# Fitting a nanobody to a Veillonella DUF3343 protein

The starting design was a 115-residue nanobody that could not be placed reliably on its target, a DUF3343 domain-containing protein from Veillonella. Every structure and binding effect described here was computed rather than measured.

Target sequence: MDTLIMFTSYYFATKAETLFKEKGLVMKLIPTPPQLHHACGLCILLKRVDLGRALGYMRDNGISHSGVYSYGGSAKDCVKLSADELFGESLRG

Starting nanobody: QLQLVESGGGLVQAGGSMRLSCAASRNVRFNVMGWHRQAPGKQRELVAKILAGLTLYADSVKGRFTISRDNTKNTVYLQMNSLKVEDTAVYYCAAAPFNSPTYYWGQGTQVTVSS

Predicted structure:
Amino acid sequence: MDTLIMFTSYYFATKAETLFKEKGLVMKLIPTPPQLHHACGLCILLKRVDLGRALGYMRDNGISHSGVYSYGGSAKDCVKLSADELFGESLRG
Amino acid sequence: QLQLVESGGGLVQAGGSMRLSCAASRNVRFNVMGWHRQAPGKQRELVAKILAGLTLYADSVKGRFTISRDNTKNTVYLQMNSLKVEDTAVYYCAAAPFNSPTYYWGQGTQVTVSS
Repeated sequence: MDTLIMFTSYYFATKAETLFKEKGLVMKLIPTPPQLHHACGLCILLKRVDLGRALGYMRDNGISHSGVYSYGGSAKDCVKLSADELFGESLRG
Repeated sequence: QLQLVESGGGLVQAGGSMRLSCAASRNVRFNVMGWHRQAPGKQRELVAKILAGLTLYADSVKGRFTISRDNTKNTVYLQMNSLKVEDTAVYYCAAAPFNSPTYYWGQGTQVTVSS
């Protein structure tokens, strides 16, 4: 698992976890890495290949996020993904 | 086996508006959907793409074009406003699974903007 979804509140984080479990997405709700400056202490860790489905489920259910990060196993390895990077290689151009 | 069918193209006056539609033969809500265009003698270029609520536009169309989708109809739209002669091209609908180089293309629809 190499992708973090950040949230603005515990409400959205726990709502997303419930939704993803219901949809059968493999993910973990984990403490937000301490070097990331967010108000919410919880984020969701999942595989990059599942990110498109996760974002689609969240959109359909009114769940907002405050950013998506790559995760290398520590706070030093977290990099916020730009809109361009979120699309990855899909329809590059 | 995903099939994409564009519609809505035609002739329009400069300054006018047009809406393109792309109907997909299967559920595509988890795909990156997009519009590309190819003018005569030019390379095919990205116009807009969408994944869930995330959108990205070519600089040449920002503020004039809007990509959207209707999950109930399995359809993606391109609303084109303030059209210019340089917008004249064949417009193609495209679909790709998230973060995948695999692309599905429609047949294209001609948009002609006259002065």

Residues are numbered sequentially along each chain, without an antibody numbering scheme. Each step modified the template, meaning the best design so far.

## 1. Position 99

The first mutation put leucine in place of Asn99, a CDR3 residue whose contacts were unknown. Through this change, predicted affinity rose, and the variant became the template. Leu99 lay against target Arg48, and its backbone hydrogen-bonded to target Ser90. A nonpolar side chain here may have helped the loop settle.

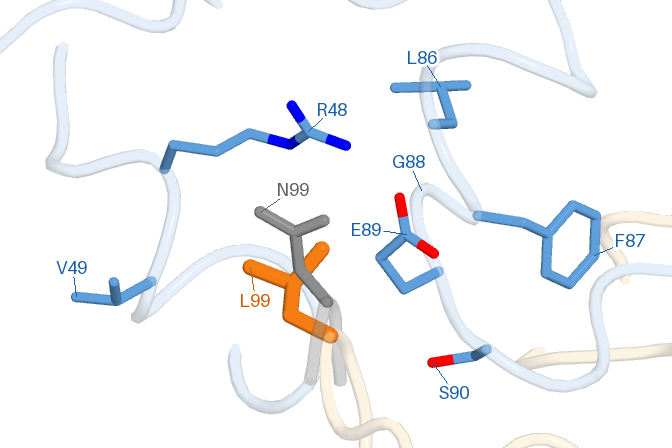
Leucine (orange) in place of Asn99 (gray), with target residues including Arg48 and Ser90 in blue. Only one of the repeated predictions is pictured each time, with dashes for its possible hydrogen bonds; the description keeps to bonds found in a majority of the models.

## 2. Position 98

Methionine went in place of Phe98, whose ring reached from CDR3 to target Leu51, Gly52 and Leu86. The mutation seemed unfavorable to predicted binding and was dropped. The binder no longer had a dependable placement, suggesting that a flexible chain could not replace a flat ring against these helices.

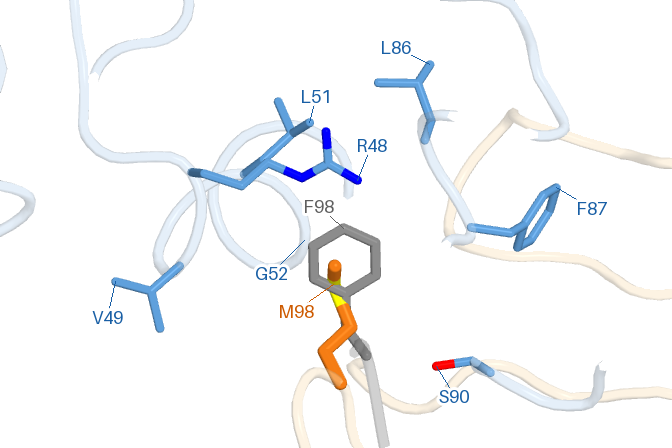
Methionine in place of Phe98, near target Leu51, Gly52 and Leu86.

## 3. Position 51

In CDR2, phenylalanine went in place of the binder's Leu51, which had touched target Phe87. With this mutation included, the binder was expected to outbind the template, and so replaced it. The ring rested on target Gly52. Glycine leaves a helix backbone exposed, and a broad ring probably covered that surface well.

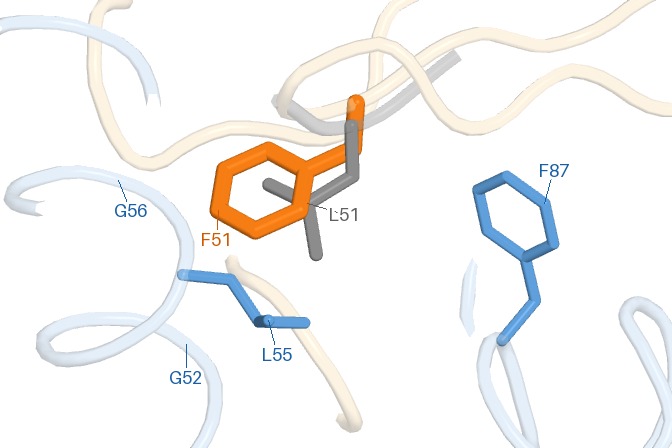
Phenylalanine in place of binder Leu51, near target Gly52, Leu55 and Phe87.

## 4. Position 53

Glutamate went in place of CDR2's Gly53, which had only grazed target Arg59. Computed affinity fell, and the template stayed. Glu53 met target His65 and hydrogen-bonded to it, but binder Tyr103 lost its packing against target Ser90. The new contact may have come at the price of a poorer fit elsewhere.

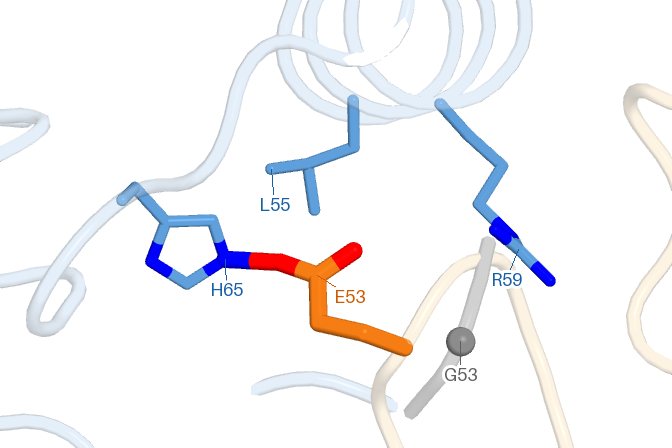
Glutamate in place of Gly53, near target Arg59 and His65.

## 5. Position 56

This step put tyrosine in place of Leu56, a CDR2 residue nestled against target Ala83, Asp84 and Phe87. It appeared strongly unfavorable to modelled binding, so leucine remained. No convincing arrangement of the complex emerged; tyrosine may have been too bulky for this patch of helix.

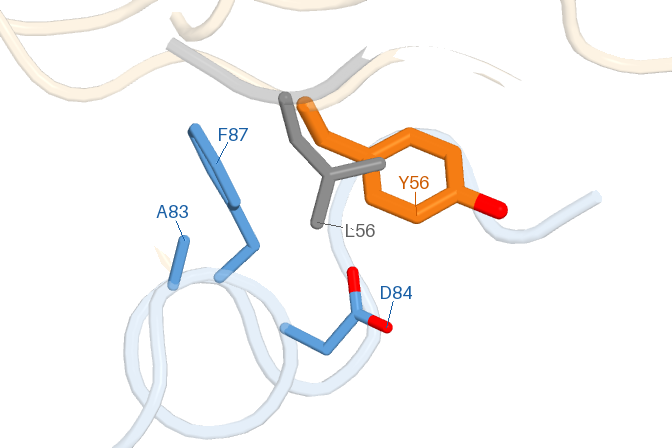
Tyrosine in place of Leu56, near target Ala83, Asp84 and Phe87.

## 6. Positions 54, 56 and 103

Valine went in place of Leu54, aspartate in place of Leu56 and isoleucine in place of Tyr103. Both leucines had touched target Ala83 and Phe87, while Tyr103 in CDR3 had hydrogen-bonded to the target backbone at Glu89, Leu91 and Arg92.

Carrying all three, the binder was predicted to fall far short of the template and was discarded. Its position became uncertain. Burying aspartate's charge was a plausible cost, though no mutation was isolated.

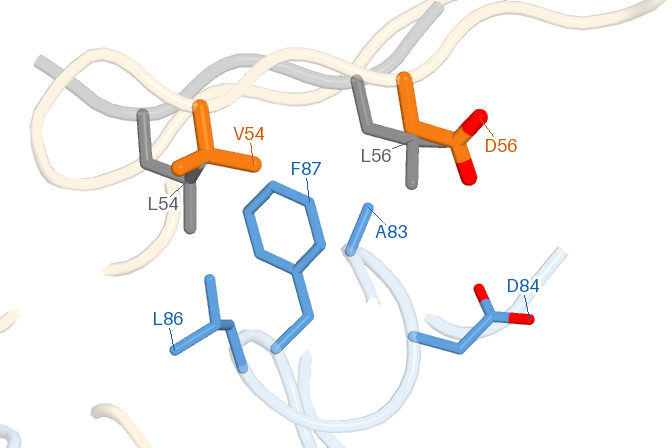
Valine in place of Leu54 and aspartate in place of Leu56, near target Ala83, Asp84 and Phe87.

## 7. Positions 30, 49 and 98

Isoleucine went in place of Phe30, glutamate in place of Lys49 and glutamine in place of Phe98. In CDR1, Phe30 had covered target Arg53, Gly56 and Tyr57. Lys49 in CDR2 had hydrogen-bonded to the backbone of target Ser90 and Leu91, and Phe98 had lain over target Gly52.

These changes sharply lowered predicted affinity and were not kept. The complex was unresolved. Glutamate cannot donate lysine's hydrogen bonds, but losing either ring could also have mattered.

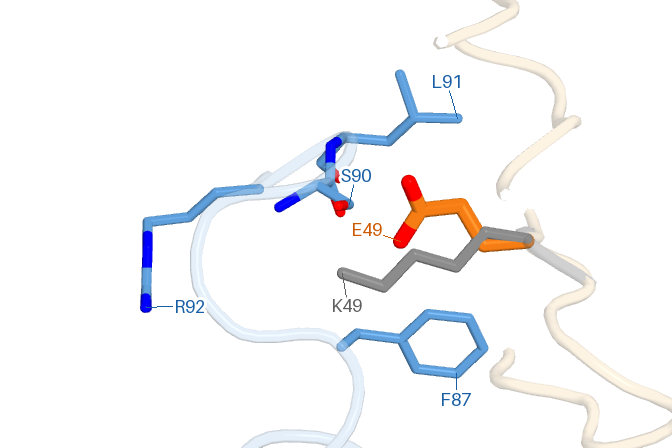
Glutamate in place of Lys49, overlaid on the template's pose near target Ser90 and Leu91.

## 8. Positions 33, 53 and 94

Glutamine went in place of Met33 in CDR1, tyrosine in place of Gly53 in CDR2 and tyrosine in place of Ala94 in CDR3. Ala94 had packed against target Leu91, which Met33 only brushed, and Gly53 had skimmed target Arg59.

The set seemed highly unfavorable to computed binding and was dropped. No reliable placement remained, perhaps because large rings crowded sites that had held tiny residues.

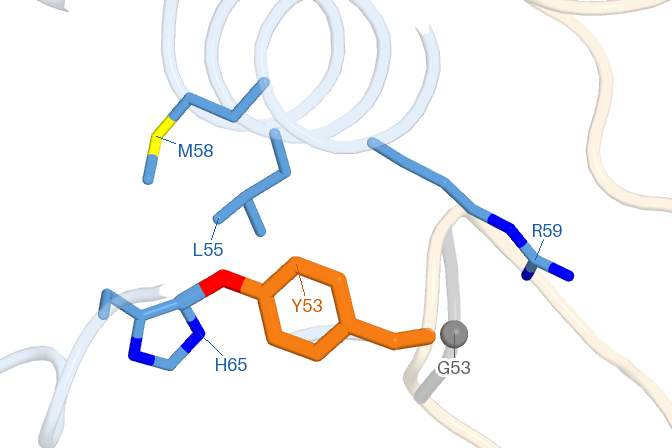
Tyrosine in place of Gly53, near target Leu55, Arg59 and His65.

## 9. Positions 29, 52 and 100

Proline went in place of Arg29, aspartate in place of Ala52 and tyrosine in place of Ser100, one in each CDR. Arg29 had formed a salt bridge with target Asp60, Ala52 had touched target Leu55, and Ser100's backbone had hydrogen-bonded to target Ser90.

With these included, the binder was expected to trail the template badly, and none was retained. Its contacts could not be assigned. The missing salt bridge or a charge beside target Leu55 could have contributed.

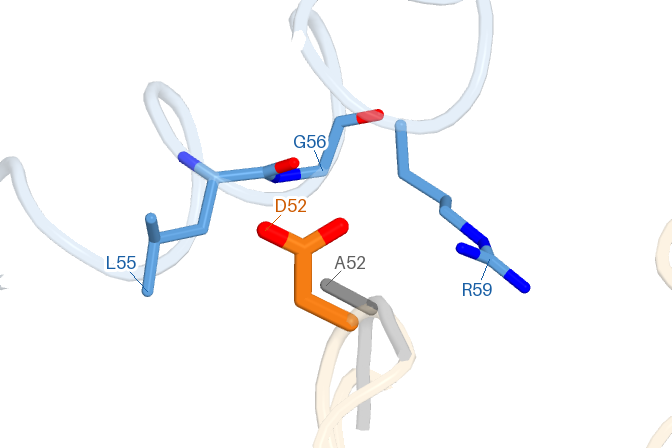
Aspartate in place of Ala52, overlaid on the template's pose near target Leu55, Gly56 and Arg59.

## 10. Positions 54, 99 and 103

Isoleucine went in place of Leu54, valine in place of Leu99 and threonine in place of Tyr103. Leu54 had touched target Ala83, Leu86 and Phe87, Leu99 had met target Arg48, and Tyr103 had hydrogen-bonded along the target's C-terminal tail.

Through these mutations, predicted affinity rose greatly, and all three entered the template. Ile54 still touched target Ala83 and Phe87, Val99 kept only its backbone bond to target Ser90, and Thr103 rested on target Leu91 without tyrosine's hydrogen bonds. Binder Ser100 gained a backbone-to-backbone hydrogen bond with target Ser90. Smaller side chains may have let CDR3 sit closer, although no single mutation could be credited.

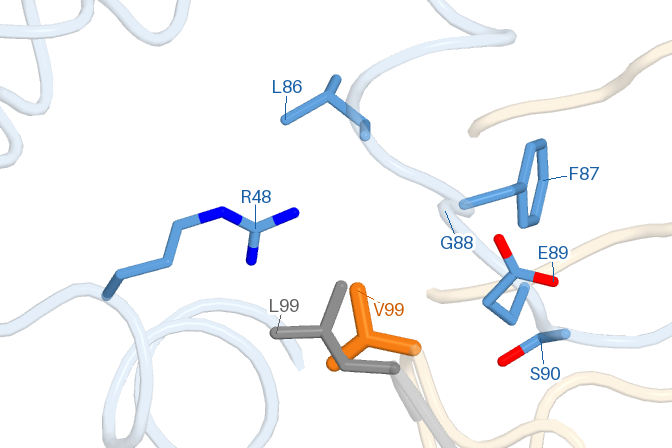
Valine in place of Leu99, near target Arg48 and Ser90.

## 11. Position 98

Leucine went in place of Phe98, which still contacted target Leu51, Gly52 and Leu86. This seemed very unfavorable to predicted binding, so phenylalanine stayed. Leu98 touched target Gly52 and Phe87, but binder Ser100 lost its new backbone bond and binder Pro101 left target Glu89. The ring probably helped position the neighboring loop.

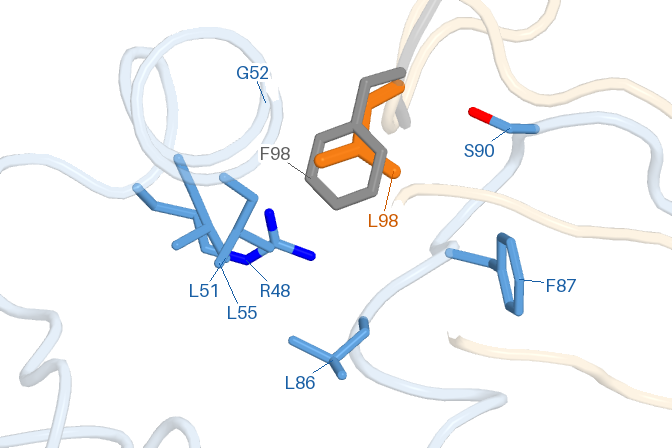
Leucine in place of Phe98, near target Gly52, Leu86 and Phe87.

## 12. Positions 29, 32 and 55

Methionine went in place of Arg29, glutamine in place of Val32 and valine in place of Thr55. Arg29 had paired with target Asp60, CDR1's Val32 had packed against target Phe87, Ser90 and Leu91, and CDR2's Thr55 had brushed target Ala83 and Phe87.

So modified, the binder was predicted to underperform the template by a wide margin and was set aside. It lacked a clear placement, possibly because polar glutamine suited valine's greasy surroundings poorly or because the salt bridge was gone.

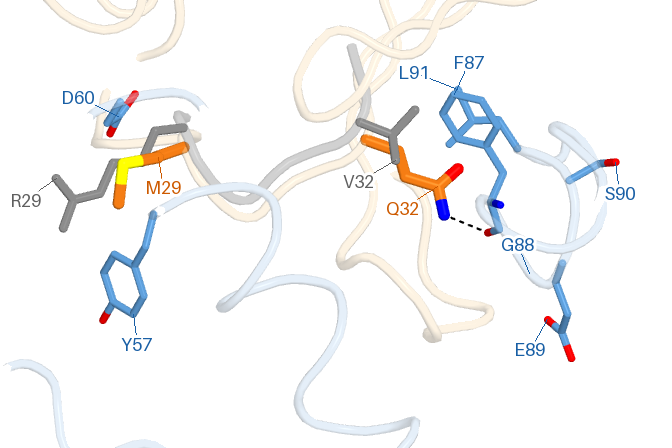
Glutamine in place of Val32 and methionine in place of Arg29, with target Asp60, Phe87 and Leu91.

## 13. Position 103

Serine went in place of Thr103, which had leaned on target Leu91. Computed affinity held steady, and the template kept threonine. Ser103 scarcely reached that leucine, while binder Phe98 gained contact with target Phe87. Threonine's extra methyl group apparently mattered little, or its loss was offset.

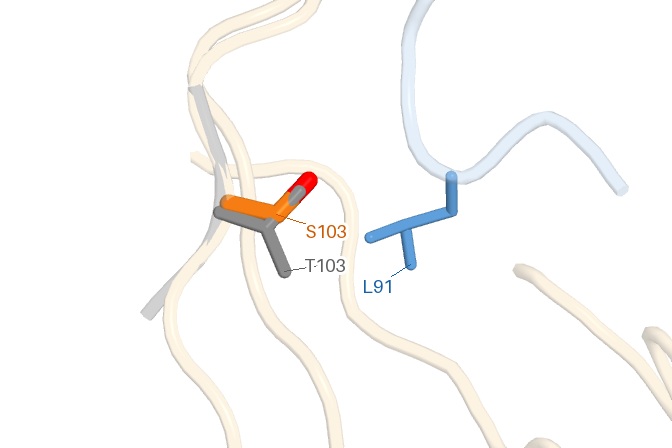
Serine in place of Thr103, beside target Leu91.

## 14. Position 56

Asparagine went in place of Leu56, still seated on target Ala83, Asp84 and Phe87. The mutation appeared unfavorable to modelled binding and was dropped. Asn56 hydrogen-bonded to target Asp84 but packed only against target Phe87. The polar bond presumably did not repay the lost nonpolar packing.

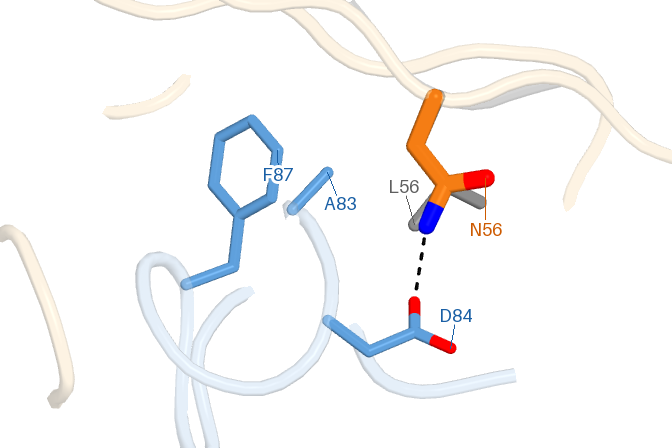
Asparagine in place of Leu56, near target Ala83, Asp84 and Phe87.

## 15. Positions 52, 55 and 98

Threonine went in place of Ala52, tyrosine in place of Thr55 and glutamate in place of Phe98. Ala52 had met target Leu55, Thr55 had grazed target Ala83 and Phe87, and Phe98 had spanned target Leu51, Gly52 and Leu86.

With this trio, the binder was expected to bind far more weakly than the template, which remained. No trustworthy pose emerged. A charge in the ring's hydrophobic site was a likely, though unisolated, cause.

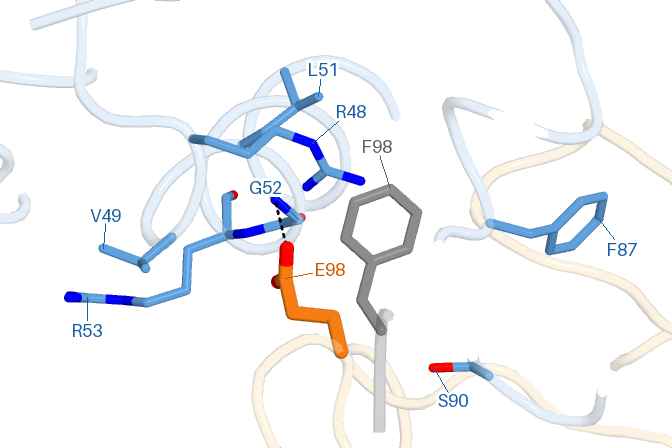
Glutamate in place of Phe98, near target Arg48, Leu51 and Gly52.

## 16. Positions 32, 49 and 56

Tyrosines went in place of Val32 and Lys49, and valine in place of Leu56. All three original residues had touched target Phe87, and the first two also target Leu91.

Through these changes, predicted affinity fell steeply, and none was carried forward. The binder could not be positioned with confidence; two added rings may have overfilled the space around the target's tail.

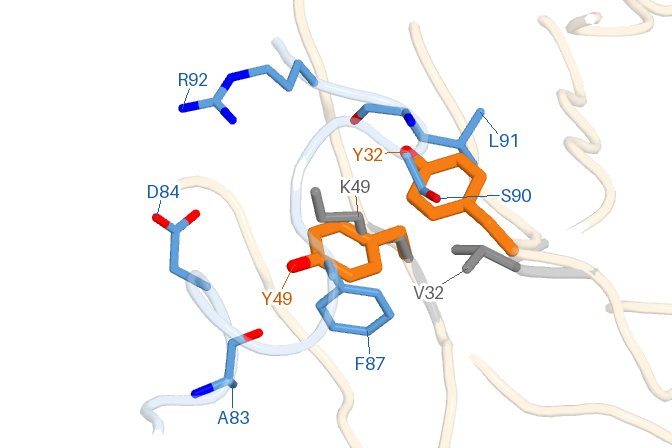
Tyrosines in place of Lys49 and Val32, overlaid on the template's pose near target Phe87, Ser90 and Leu91.

## 17. Position 101

Leucine went in place of CDR3's Pro101, which had rested against target Glu89. This seemed unfavorable to computed binding, so proline stayed. Leu101 touched the same residue, leaving the decline unexplained by contacts. Proline's rigidity may have helped shape the loop.

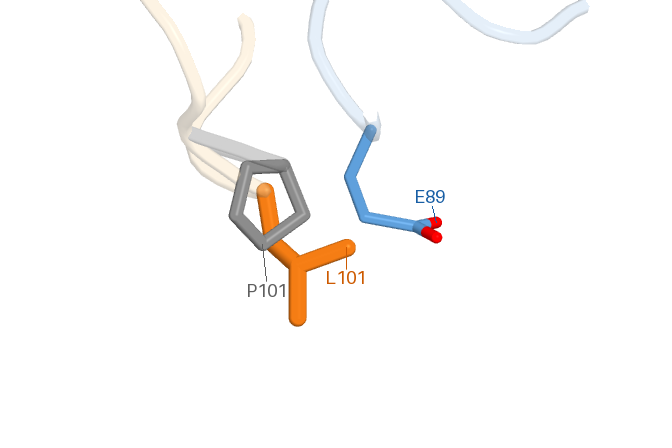
Leucine in place of Pro101, beside target Glu89.

## What this target wants from a binder

The best design came from step 10 and carried Phe51, Ile54, Val99 and Thr103. It was predicted to bind far better than the start, with moderate confidence in its interface.

Final nanobody: QLQLVESGGGLVQAGGSMRLSCAASRNVRFNVMGWHRQAPGKQRELVAKIFAGITLYADSVKGRFTISRDNTKNTVYLQMNSLKVEDTAVYYCAAAPFVSPTTYWGQGTQVTVSS

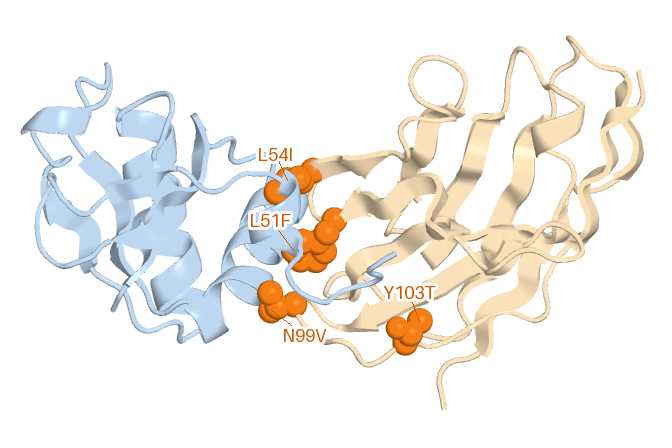
The final complex, with the target pale blue, the binder pale orange and side chains that differ from the start as orange spheres.

The predictions favored nonpolar cover for the target's helices: aromatic rings at binder positions 51 and 98 over target Gly52, and medium aliphatic side chains at 54 and 56 against target Ala83 and Phe87. Binder Phe30, Ala52 and the Arg29 salt bridge extended this surface, though none was tested alone.

They also favored a close hold on the target's tail. Binder Lys49 and the CDR3 backbone supplied hydrogen bonds around target Ser90, while compact binder residues Val32, Ala94 and Ala96 flanked target Leu91. Leucine or valine suited position 99, proline suited 101, and threonine or serine served at 103.

The predictions disfavored replacing Phe98, even with methionine or leucine, making position 56 bulky or polar, and putting glutamate at 53. Combinations that added charge or bulk to snug sites also fared poorly. Where a new side-chain hydrogen bond came with lost packing, predicted binding fell.